# Editing a nanobody against a YbaY family lipoprotein

The target was a YbaY family lipoprotein from Alphaproteobacteria.

Target sequence: MTMTRKTLLAGLLATGVAACIGQAQAQAQTQGPGRSGLDGGRLTGTVAYRERIALPRDAVIEISLVDVARQDAPARRIARTRIVSRGRQPPIPFVLSYPSDRSRDGYAEYAVQARIESRGQLLFITDTRNALPPGGRIDLMLVRVDR

Starting nanobody: EVQLLESGGGLVQAGDSLRLSCAASGRTISRYIVGWFRQAPGKEREFVAAISLSGGRTYYADSVKGRFTISRDNAKNTVYLQMNSLKPEDTAIYYCAALYSRLGYLTTEADRYNYWGQGTQVTVSS

Predicted starting complex, target first:
């Protein structure tokens, strides 16, 4: 039967309650689009673009983890980090810590986005879908906003 | 850069309808998610409605759902907010805002929108 693994995790049948309590830890990591949540974690990687354009010293690089599962609703932000360039040039390393997440509908599709702004102007964005990687590392290639 | 200009605000009675326009210039609006936001005196700016690049997806704040309709006409470079069954609590300055996007994921977060109009006043008397 489909419940055999959970029953076995309940240990020695003496405490059926333990099986109900202990299931959250195992399922959070497997999700792309689907019905489970997300255990908290840490995403690392780099942000870069192809153009030979120096970042202004005041440029702000923002990396976000969002849930984009619902096509009829706004993307839901799970976590965000901001880096001021301060003279650094691409590739710029980042670390994004994110909390556990449980979708209200039981369905989530986690994606990573990045953007670079300076003086109120959007300079670069991610323009492709970047799924949250299972290995916790992603290198993001941004495109210039010039239209 | 894209420039936005709202129009169509005014003074109306409760229960009336009003249509706001957001005319874009400098760039075609077709590459932008567009949102409407509003700010009443003494309150924080709040999300009203958003529309995707093609117009195929829309999203509304609960307070206006069923009464307001956002639409776009990319050929006229304009976005509209049709406001029906207006209530005194709809009184606010209404702003349109644009966010450059290729993927078209909507957002209610004002700080995501890079380009803003100057706003148009809507006043609904009882």
């Amino acid at each position: 039967m489909t419940m055999t693994r959970k029953t076995l995790l309940a240990g020695l049948l003496a405490t059926g309650v333990a099986a109900c309590i202990g299931q959250a830890q195992a399922q959070a990591q497997t999700q792309g689009p689907g019905r489970s949540g997300l255990d908290g974690g840490r995403l690392t990687g780099t942000v870069a673009y192809r153009e030979r354009i120096a970042l202004p010293r005041d440029a702000v690089i923002e990396i976000s983890l969002v849930d984009v599962a619902r096509q009829d609703a706004p993307a839901r932000r799970i976590a965000r980090t901001r880096i001021v360039s301060r003279g650094r040039q691409p590739p710029i390393p980042f670390v994004l810590s994110y909390p556990s997440d449980r979708s209200r509908d039981g369905y989530a599709e986690y994606a990573v986005q990045a953007r670079i702004e300076s003086r109120g102007q959007l300079l670069f964005i991610t323009d492709t879908r970047n799924a949250l990687p299972p290995g916790g590392r992603i290198d993001l290639m941004l495109v210039r906003v010039d239209r | 850069e894209v420039q936005l200009l709202e129009s169509g605000g005014g003074l109306v009675q409760a229960g009336d309808s009003l249509r706001l326009s957001c005319a874009a210039s400098g760039r075609t609006i077709s590459r932008y998610i567009v949102g409407w936001f509003r700010q009443a005196p003494g309150k924080e700016r709040e999300f009203v409605a958003a529309i995707s690049l093609s117009g195929g997806r829309t999203y509304y704040a609960d307070s206006v759902k069923g009464r307001f309709t956002i639409s776009r006409d990319n050929a006229k470079n304009t976005v509209y907010l049709q406001m029906n069954s207006l209530k005194p609590e709809d009184t606010a300055i209404y702003y349109c805002a644009a966010l450059y996007s290729r993927l078209g994921y909507l957002t209610t977060e004002a700080d995501r929108y890079n380009y803003w109009g100057q706003g148009t006043q809507v006043t609904v008397s009882s």

Every structure and effect on binding described here was computed, not measured.

## CDR2, CDR3 and the target loop around Pro74

Step 1 changed nanobody arginine 57 to leucine, tyrosine 59 to arginine, arginine 112 to leucine and tyrosine 115 to tryptophan (numbered sequentially, not by an antibody scheme). The variant was a far poorer predicted binder. Arg57 had hydrogen-bonded to target Gln71, and Tyr59 had rested on target Ala73 and Pro74. Arg112 had formed a salt bridge with target Glu62, though close to the like charges of target Arg80 and Arg115. The variant could not be placed reliably, so its contacts were unknown. The starting design remained the template, the best design so far and the basis for the next edits.

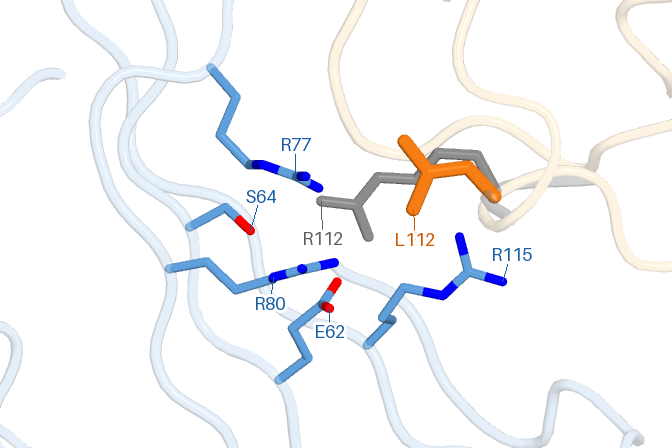
Arginine 112 to leucine, overlaid on the template's pose, with the old side chain gray, the new one orange and target residues, including Glu62, Arg80 and Arg115, blue. Only one of the repeated predictions is pictured each time, with dashes for its possible hydrogen bonds; a bond that most other predictions lack is treated as absent in the text.

Step 2 combined arginine 27 to glutamate, tyrosine 100 to methionine, leucine 106 to isoleucine and glutamate 109 to aspartate. It came out far behind in the prediction. In the template, Tyr100 lay against target Ile125 and Val145, and Glu109 paired with target Arg77. No dependable complex emerged. Methionine may have covered the hydrophobic patch less well than a flat ring, and aspartate may have lacked glutamate's reach.

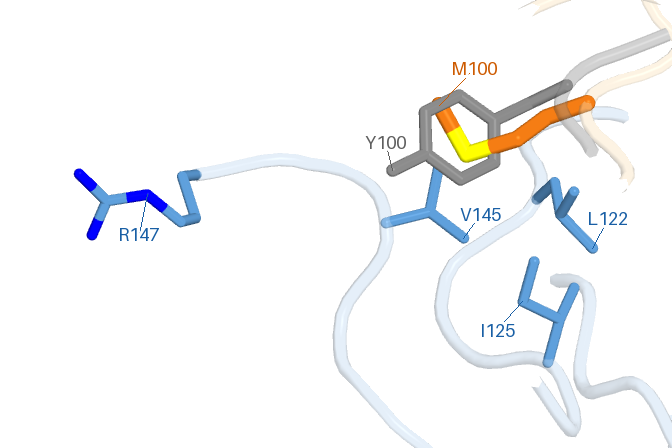
Tyrosine 100 to methionine, with target Leu122, Ile125 and Val145.

Step 3 took arginine 102 to phenylalanine, tyrosine 105 to glutamate and aspartate 111 to asparagine, and the modelled interaction got much weaker. The edits removed the charges behind the salt bridges from Arg102 to target Asp127 and from Asp111 to target Arg80. They also put a carboxylate where Tyr105 had covered the nonpolar target Val68. Any of these could have hurt, and the variant's position was too uncertain to interpret.

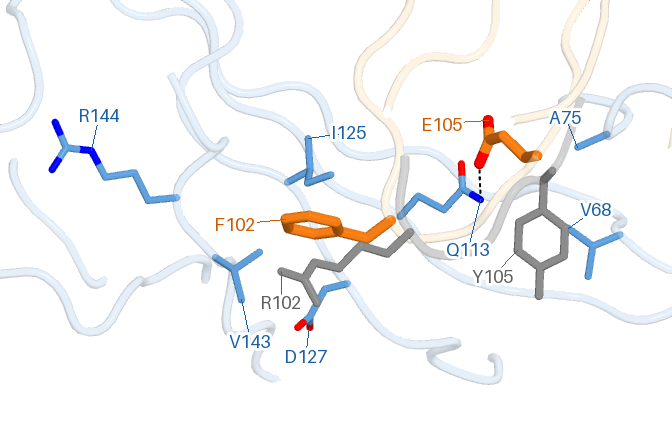
Tyrosine 105 to glutamate and arginine 102 to phenylalanine, with target Val68 and Asp127.

In step 4, the edits were arginine 27 to threonine, tyrosine 32 to phenylalanine, arginine 57 to lysine and tyrosine 59 to leucine. This set underperformed heavily in silico. The CDR1 residues Arg27 and Tyr32 had made little or no contact, so suspicion fell on the CDR2 edits, which faced target Gln71, Ala73 and Pro74. Without a settled pose, an indirect effect on loop shape was also possible.

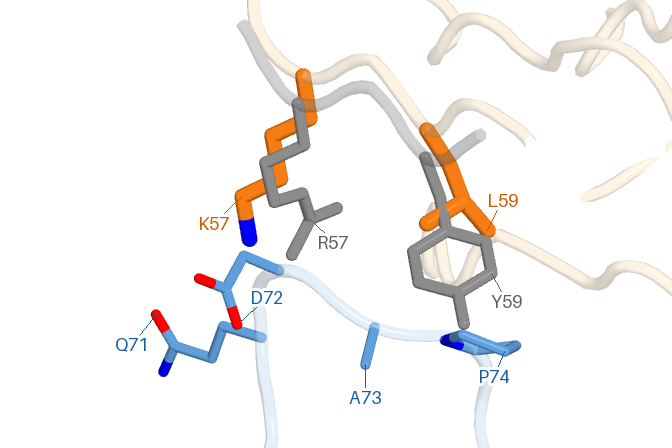
Tyrosine 59 to leucine and arginine 57 to lysine, with target Gln71 through Pro74.

Step 5 paired tyrosine 105 to leucine with asparagine 114 to glutamine, and was predicted to bind far more weakly. Tyr105 had sat on target Val68, while Asn114 had hydrogen-bonded to target Arg115 and touched target Leu122. Leucine preserved hydrophobicity and glutamine preserved the amide, yet no trustworthy arrangement resulted, suggesting that shape or length mattered at one or both sites.

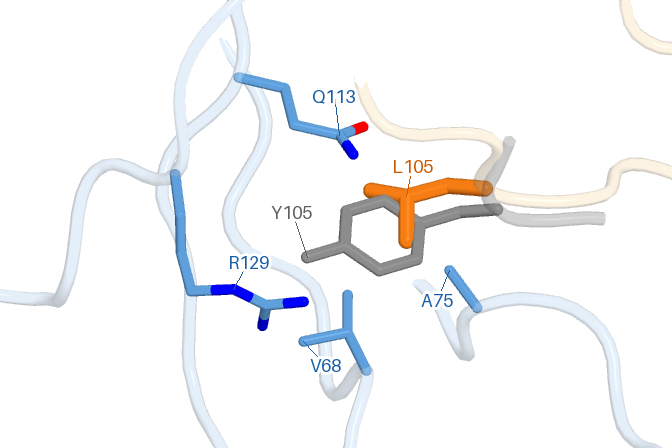
Tyrosine 105 to leucine, with target Val68 and Ala75.

Step 6 changed arginine 57 to threonine, tyrosine 59 to valine, arginine 112 to aspartate and asparagine 114 to tryptophan. The prediction put it far behind the template. The shorter CDR2 side chains may have fallen short of target Gln71, Ala73 and Pro74, or tryptophan may have crowded target Arg115 and Leu122. With the complex unresolved, the charge reversal at position 112 could not be judged separately.

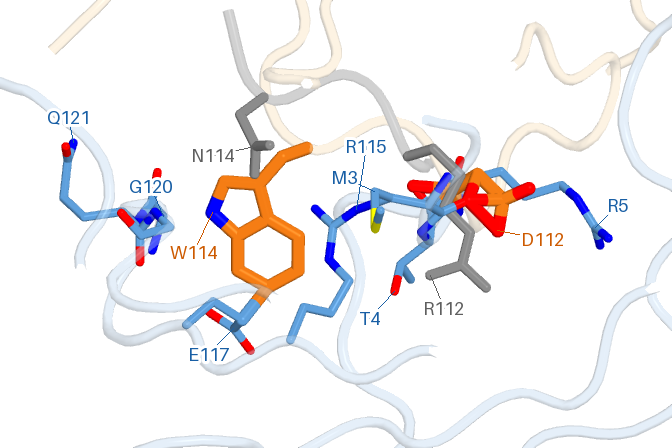
Arginine 112 to aspartate and asparagine 114 to tryptophan, with target Arg115, Glu117 and Leu122.

Step 7, tyrosine 100 to histidine with leucine 106 to valine, gave a much poorer predicted binder. Histidine offered a smaller, more polar ring to target Ile125 and Val145. Leu106 had made a backbone-to-backbone hydrogen bond with target Ala75, which valine could in principle keep, although its branching next to the backbone might have altered the loop. The model was too uncertain to confirm either explanation.

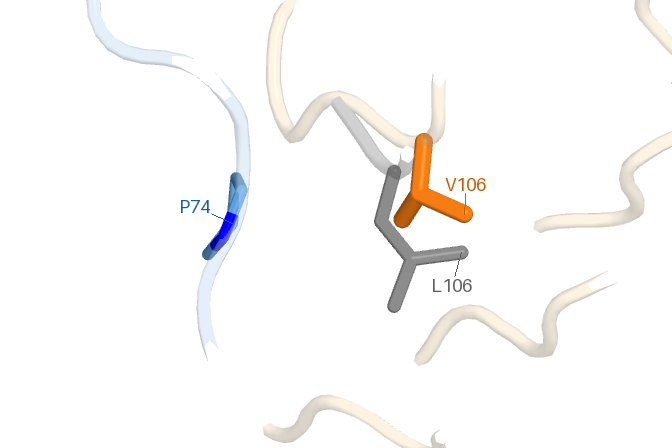
Leucine 106 to valine, overlaid on the template's pose, with target Pro74.

Step 8 edited only CDR2: arginine 57 to proline and tyrosine 59 to methionine. The modelled interaction weakened sharply, leaving no credible placement. Proline could not reproduce arginine's hydrogen bond to target Gln71 and would have constrained the backbone, while methionine took the ring away from target Ala73 and Pro74. CDR2 apparently mattered even with the CDR3 sequence intact.

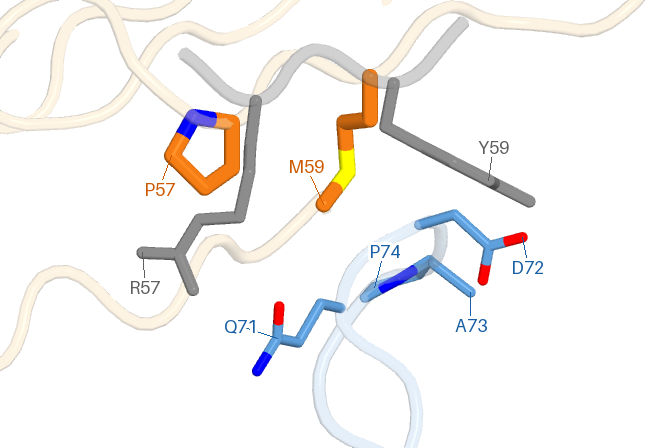
Tyrosine 59 to methionine and arginine 57 to proline, with target Gln71 through Pro74.

## CDR3 and the target's charged strands

Step 9, still on the starting template, changed leucine 103 to valine, asparagine 114 to phenylalanine and tyrosine 115 to tryptophan. It underperformed by a wide margin in silico. Val103 kept leucine's contacts with target Asp127 and Thr128. Phe114 spread over target Arg115, Glu117 and Gly120 through Leu122, and Trp115 also reached that leucine. The nanobody shifted, and its Arg31 gained a salt bridge to target Asp146. Apart from the loss of Asn114's hydrogen bond, the contacts offered little to explain the drop.

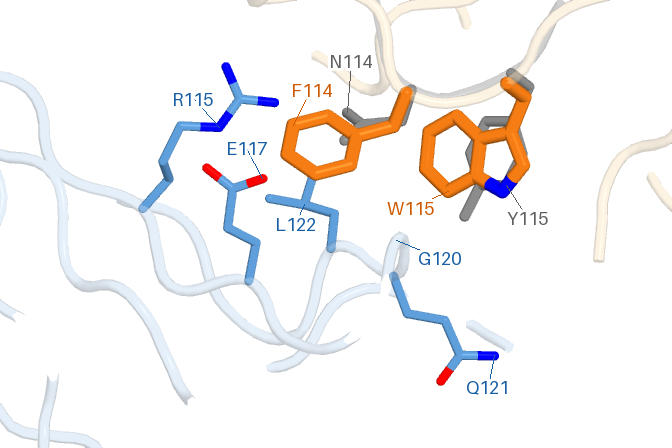
Asparagine 114 to phenylalanine and tyrosine 115 to tryptophan, with target Arg115, Glu117 and Leu122.

Step 10 paired tyrosine 59 to tryptophan with arginine 112 to aspartate. This variant was predicted to bind more tightly and became the template. The larger Trp59 ring kept target Ala73 and Pro74 and extended to target Asp72. Asp112 retained the backbone hydrogen bond to target Arg115 and formed a salt bridge with target Arg77, although its former partner, target Glu62, was now a nearby like charge. Among so many target arginines, an acid plausibly fitted better overall.

The pose also shifted: target Arg115 lost its hydrogen bond with nanobody Asn114 and gained one with the backbone of nanobody Asp111. Neither edit could take sole credit, and the same aspartate had been part of the losing set in step 6.

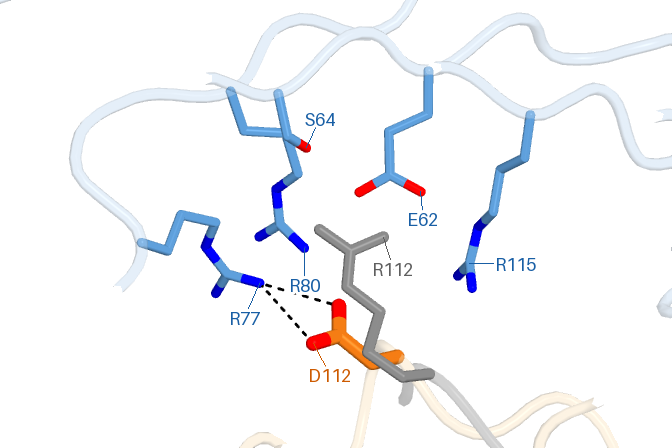
Arginine 112 to aspartate, with target Glu62, Arg77, Arg80 and Arg115.

Step 11 took arginine 57 to tyrosine, threonine 108 to valine and asparagine 114 to isoleucine. It outperformed the template in silico, and all three edits were carried forward. Tyr57 lay along target Gln71 and Asp72, replacing a hydrogen bond to the Gln71 backbone. Val108 stayed on target Pro74, with a methyl in place of threonine's hydroxyl. Ile114 leaned on target Arg115, whereas Asn114 had by then been hydrogen-bonding to target Glu117 and touching target Leu122. The added nonpolar surface may have repaid the lost hydrogen bonds, for which water competes.

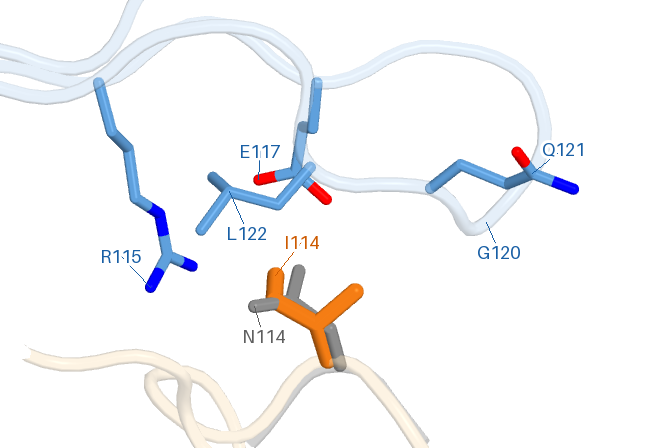
Asparagine 114 to isoleucine, with target Arg115, Glu117 and Leu122.

Step 12 combined tryptophan 59 to arginine, leucine 99 to arginine, threonine 107 to arginine and aspartate 111 to threonine. Predicted binding was far weaker, with no well-defined complex. Trp59 had covered target Ala73 and Pro74, and Asp111 had formed salt bridges with target Arg77 and Arg80. Leu99 and Thr107 had only grazed target Arg115 and Pro74, respectively. So much extra positive charge probably suited this arginine-rich surface poorly, on top of the lost ring.

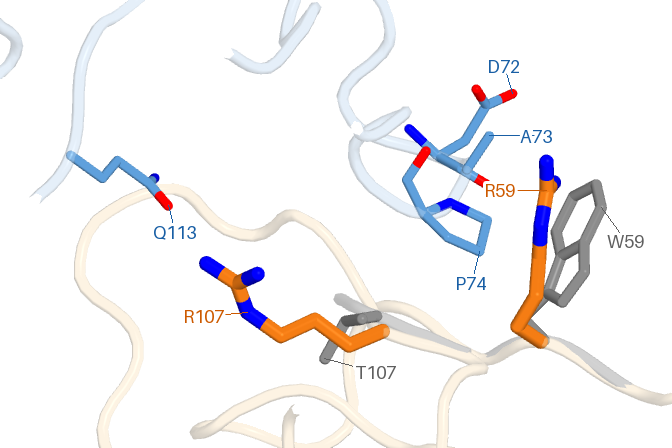
Tryptophan 59 to arginine and threonine 107 to arginine, overlaid on the template's pose, with target Asp72, Ala73 and Pro74.

## The hydrophobic contacts and their rim

In step 13, the edits were tyrosine 100 to phenylalanine, tyrosine 105 to glutamine and leucine 106 to isoleucine. The variant came out far behind in the prediction. Phe100 still met target Leu122, Ile125 and Val145, and Ile106 preserved the contacts with target Pro74 and Ala75. Gln105 stayed on target Val68 and even added hydrogen bonds to the backbone of target Arg70 and Ala73. Elsewhere, nanobody Arg31 paired with target Asp146, while Ile114 and Tyr115 came away from target Arg115 and Gln121. These mixed changes did not account for so large a loss.

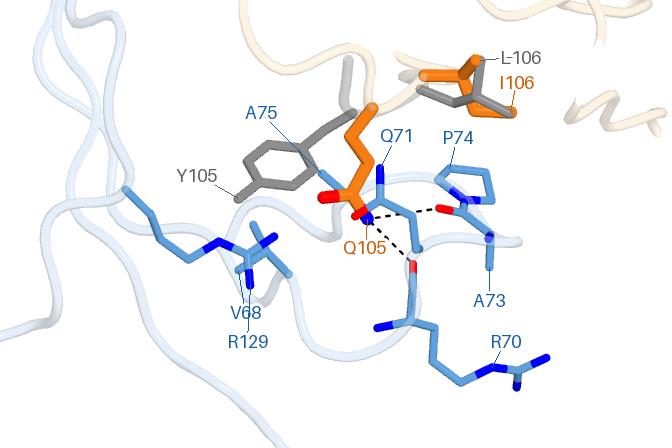
Tyrosine 105 to glutamine and leucine 106 to isoleucine, with target Val68, Arg70 and Ala73 through Ala75.

Step 14 changed arginine 31 to aspartate, glycine 55 to leucine, leucine 99 to valine and tyrosine 115 to glutamine. The modelled interaction got stronger, making this the new template. Leu55 reached target Gln71, where glycine had no side chain to offer. Asp31 made no lasting contact, and Val99 only brushed the target. Gln115 gave up tyrosine's contacts with target Gln121 and Leu122. Nanobody Leu106 moved from target Pro74 to Ala73, and Arg102 lost its packing against target Ile125 and Asp127 but kept its salt bridge. Leu55 was a plausible contributor, though it was never tested alone.

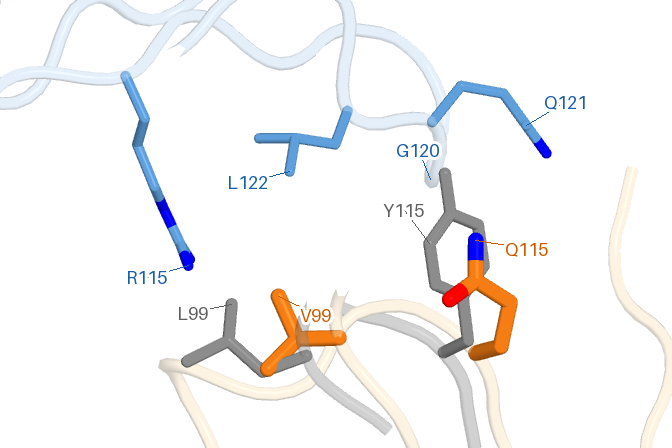
Tyrosine 115 to glutamine and leucine 99 to valine, with target Arg115, Gln121 and Leu122.

Step 15 took tyrosine 57 to arginine and tryptophan 59 to tyrosine, both starting residues, along with leucine 106 to isoleucine. The result was a poorer predicted binder. Arg57 touched target Gln71 but not Asp72, Tyr59 kept target Ala73 and Pro74, and Ile106 traded target Ala73 for Pro74. Nanobody Leu55 lost target Gln71. The thinner coverage of this loop may have outweighed the salt bridges that Asp111 gained with target Arg80 and Arg82.

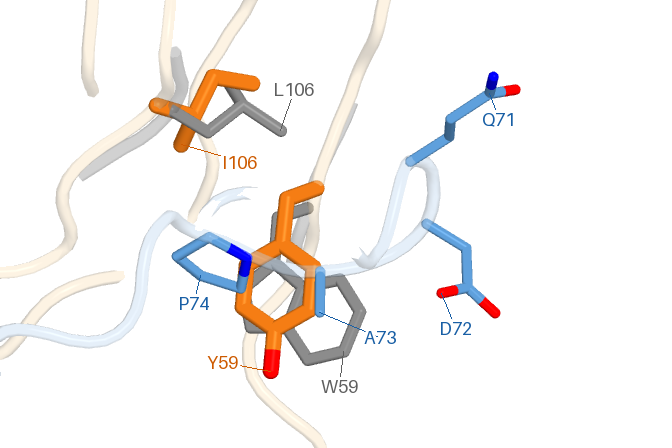
Leucine 106 to isoleucine and tryptophan 59 to tyrosine, with target Gln71 through Pro74.

Step 16 combined tyrosine 57 to glycine, tyrosine 100 to phenylalanine, aspartate 111 to asparagine and isoleucine 114 to alanine. It greatly underperformed the template in silico. Gly57 lost target Gln71 and Asp72, Phe100 kept target Ile125 but not Val145, Asn111 lacked the backbone hydrogen bond to target Arg115, and Ala114 no longer reached target Gln121. These scattered losses probably added up.

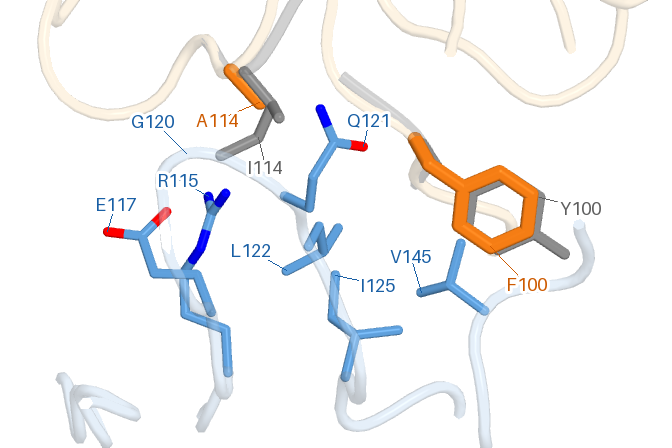
Isoleucine 114 to alanine and tyrosine 100 to phenylalanine, with target Gln121, Ile125 and Val145.

Step 17 changed tyrosine 57 to glutamate, arginine 102 to threonine and tyrosine 105 to glutamine, and was predicted to bind much more weakly. The tyrosines had covered target Val68, Gln71 and Asp72, and Arg102 had paired with target Asp127. The nanobody now sat differently, with Glu57 free, Gln105 skimming target Thr81 through Ile83, and Thr102 touching target Ile83 and hydrogen-bonding to the backbone of target Val95. The move suggested that the earlier pose had lost its anchors.

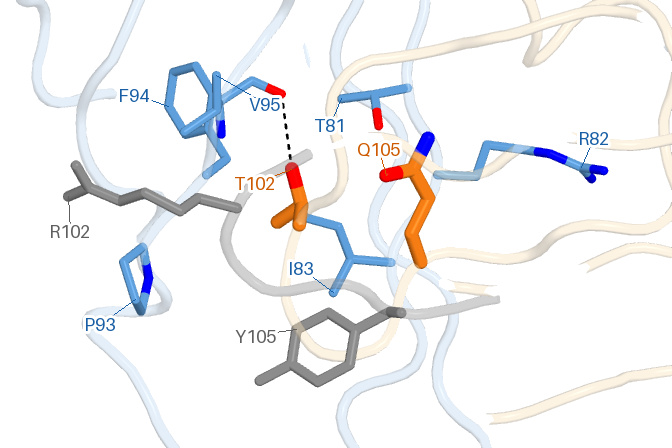
Tyrosine 105 to glutamine and arginine 102 to threonine, with the template overlaid on the new pose near target Thr81, Ile83 and Val95.

Step 18 paired leucine 103 to alanine with valine 108 to tyrosine. It fell far behind in the prediction and had no reliable placement. Alanine was probably too short to replace leucine against target Asp127 and Thr128. Tyrosine may have been too bulky beside target Pro74, where threonine and valine had both fitted.

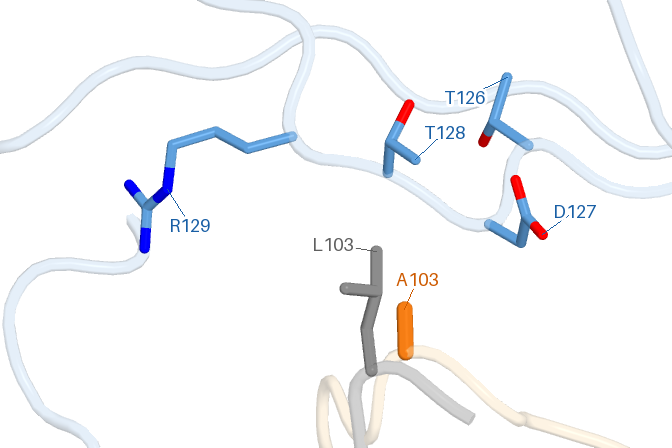
Leucine 103 to alanine, with target Thr126 through Arg129.

## The whole interface

The best design was the template from step 14, a far better predicted binder than the start. It carried the edits of steps 10, 11 and 14.

Final nanobody: EVQLLESGGGLVQAGDSLRLSCAASGRTISDYIVGWFRQAPGKEREFVAAISLSLGYTWYADSVKGRFTISRDNAKNTVYLQMNSLKPEDTAIYYCAAVYSRLGYLTVEADDYIQWGQGTQVTVSS

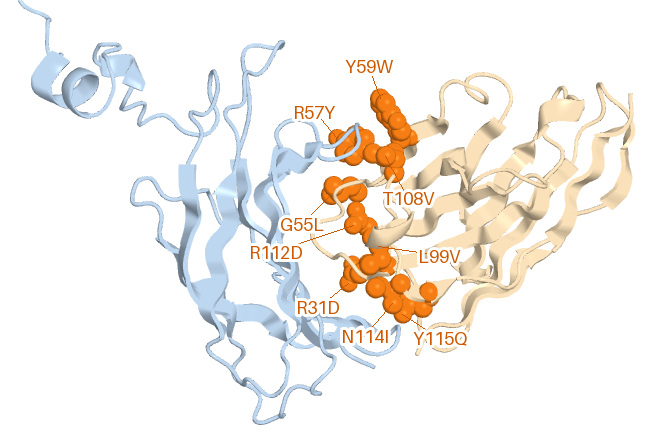
The whole final complex, with the target pale blue, the nanobody pale orange and the side chains that differ from the start as orange spheres.

The predictions favored broad coverage of the target loop from Gln71 to Ala75. On the nanobody, that meant Leu55, aromatic rings at 57 and 59, a compact Val108, and Leu106 with its backbone hydrogen bond. They also favored keeping Tyr100 on target Ile125 and Val145, Tyr105 on target Val68, and a positive Arg102 and hydrophobic Leu103 at target Asp127. Near target Arg77, Arg80 and Arg115, the preferred nanobody had aspartates at 111 and 112, followed by a nonpolar Ile114 beside target Gln121.

Edits always came in groups, so these preferences were inferred. The predictions disfavored sets that replaced nanobody Tyr100 or Tyr105, shortened Leu103, neutralized Arg102 or Asp111, removed the ring at 59, or put valine or isoleucine at 106. Even conservative-looking swaps at those positions accompanied weaker modelled binding, sometimes despite new hydrogen bonds or salt bridges.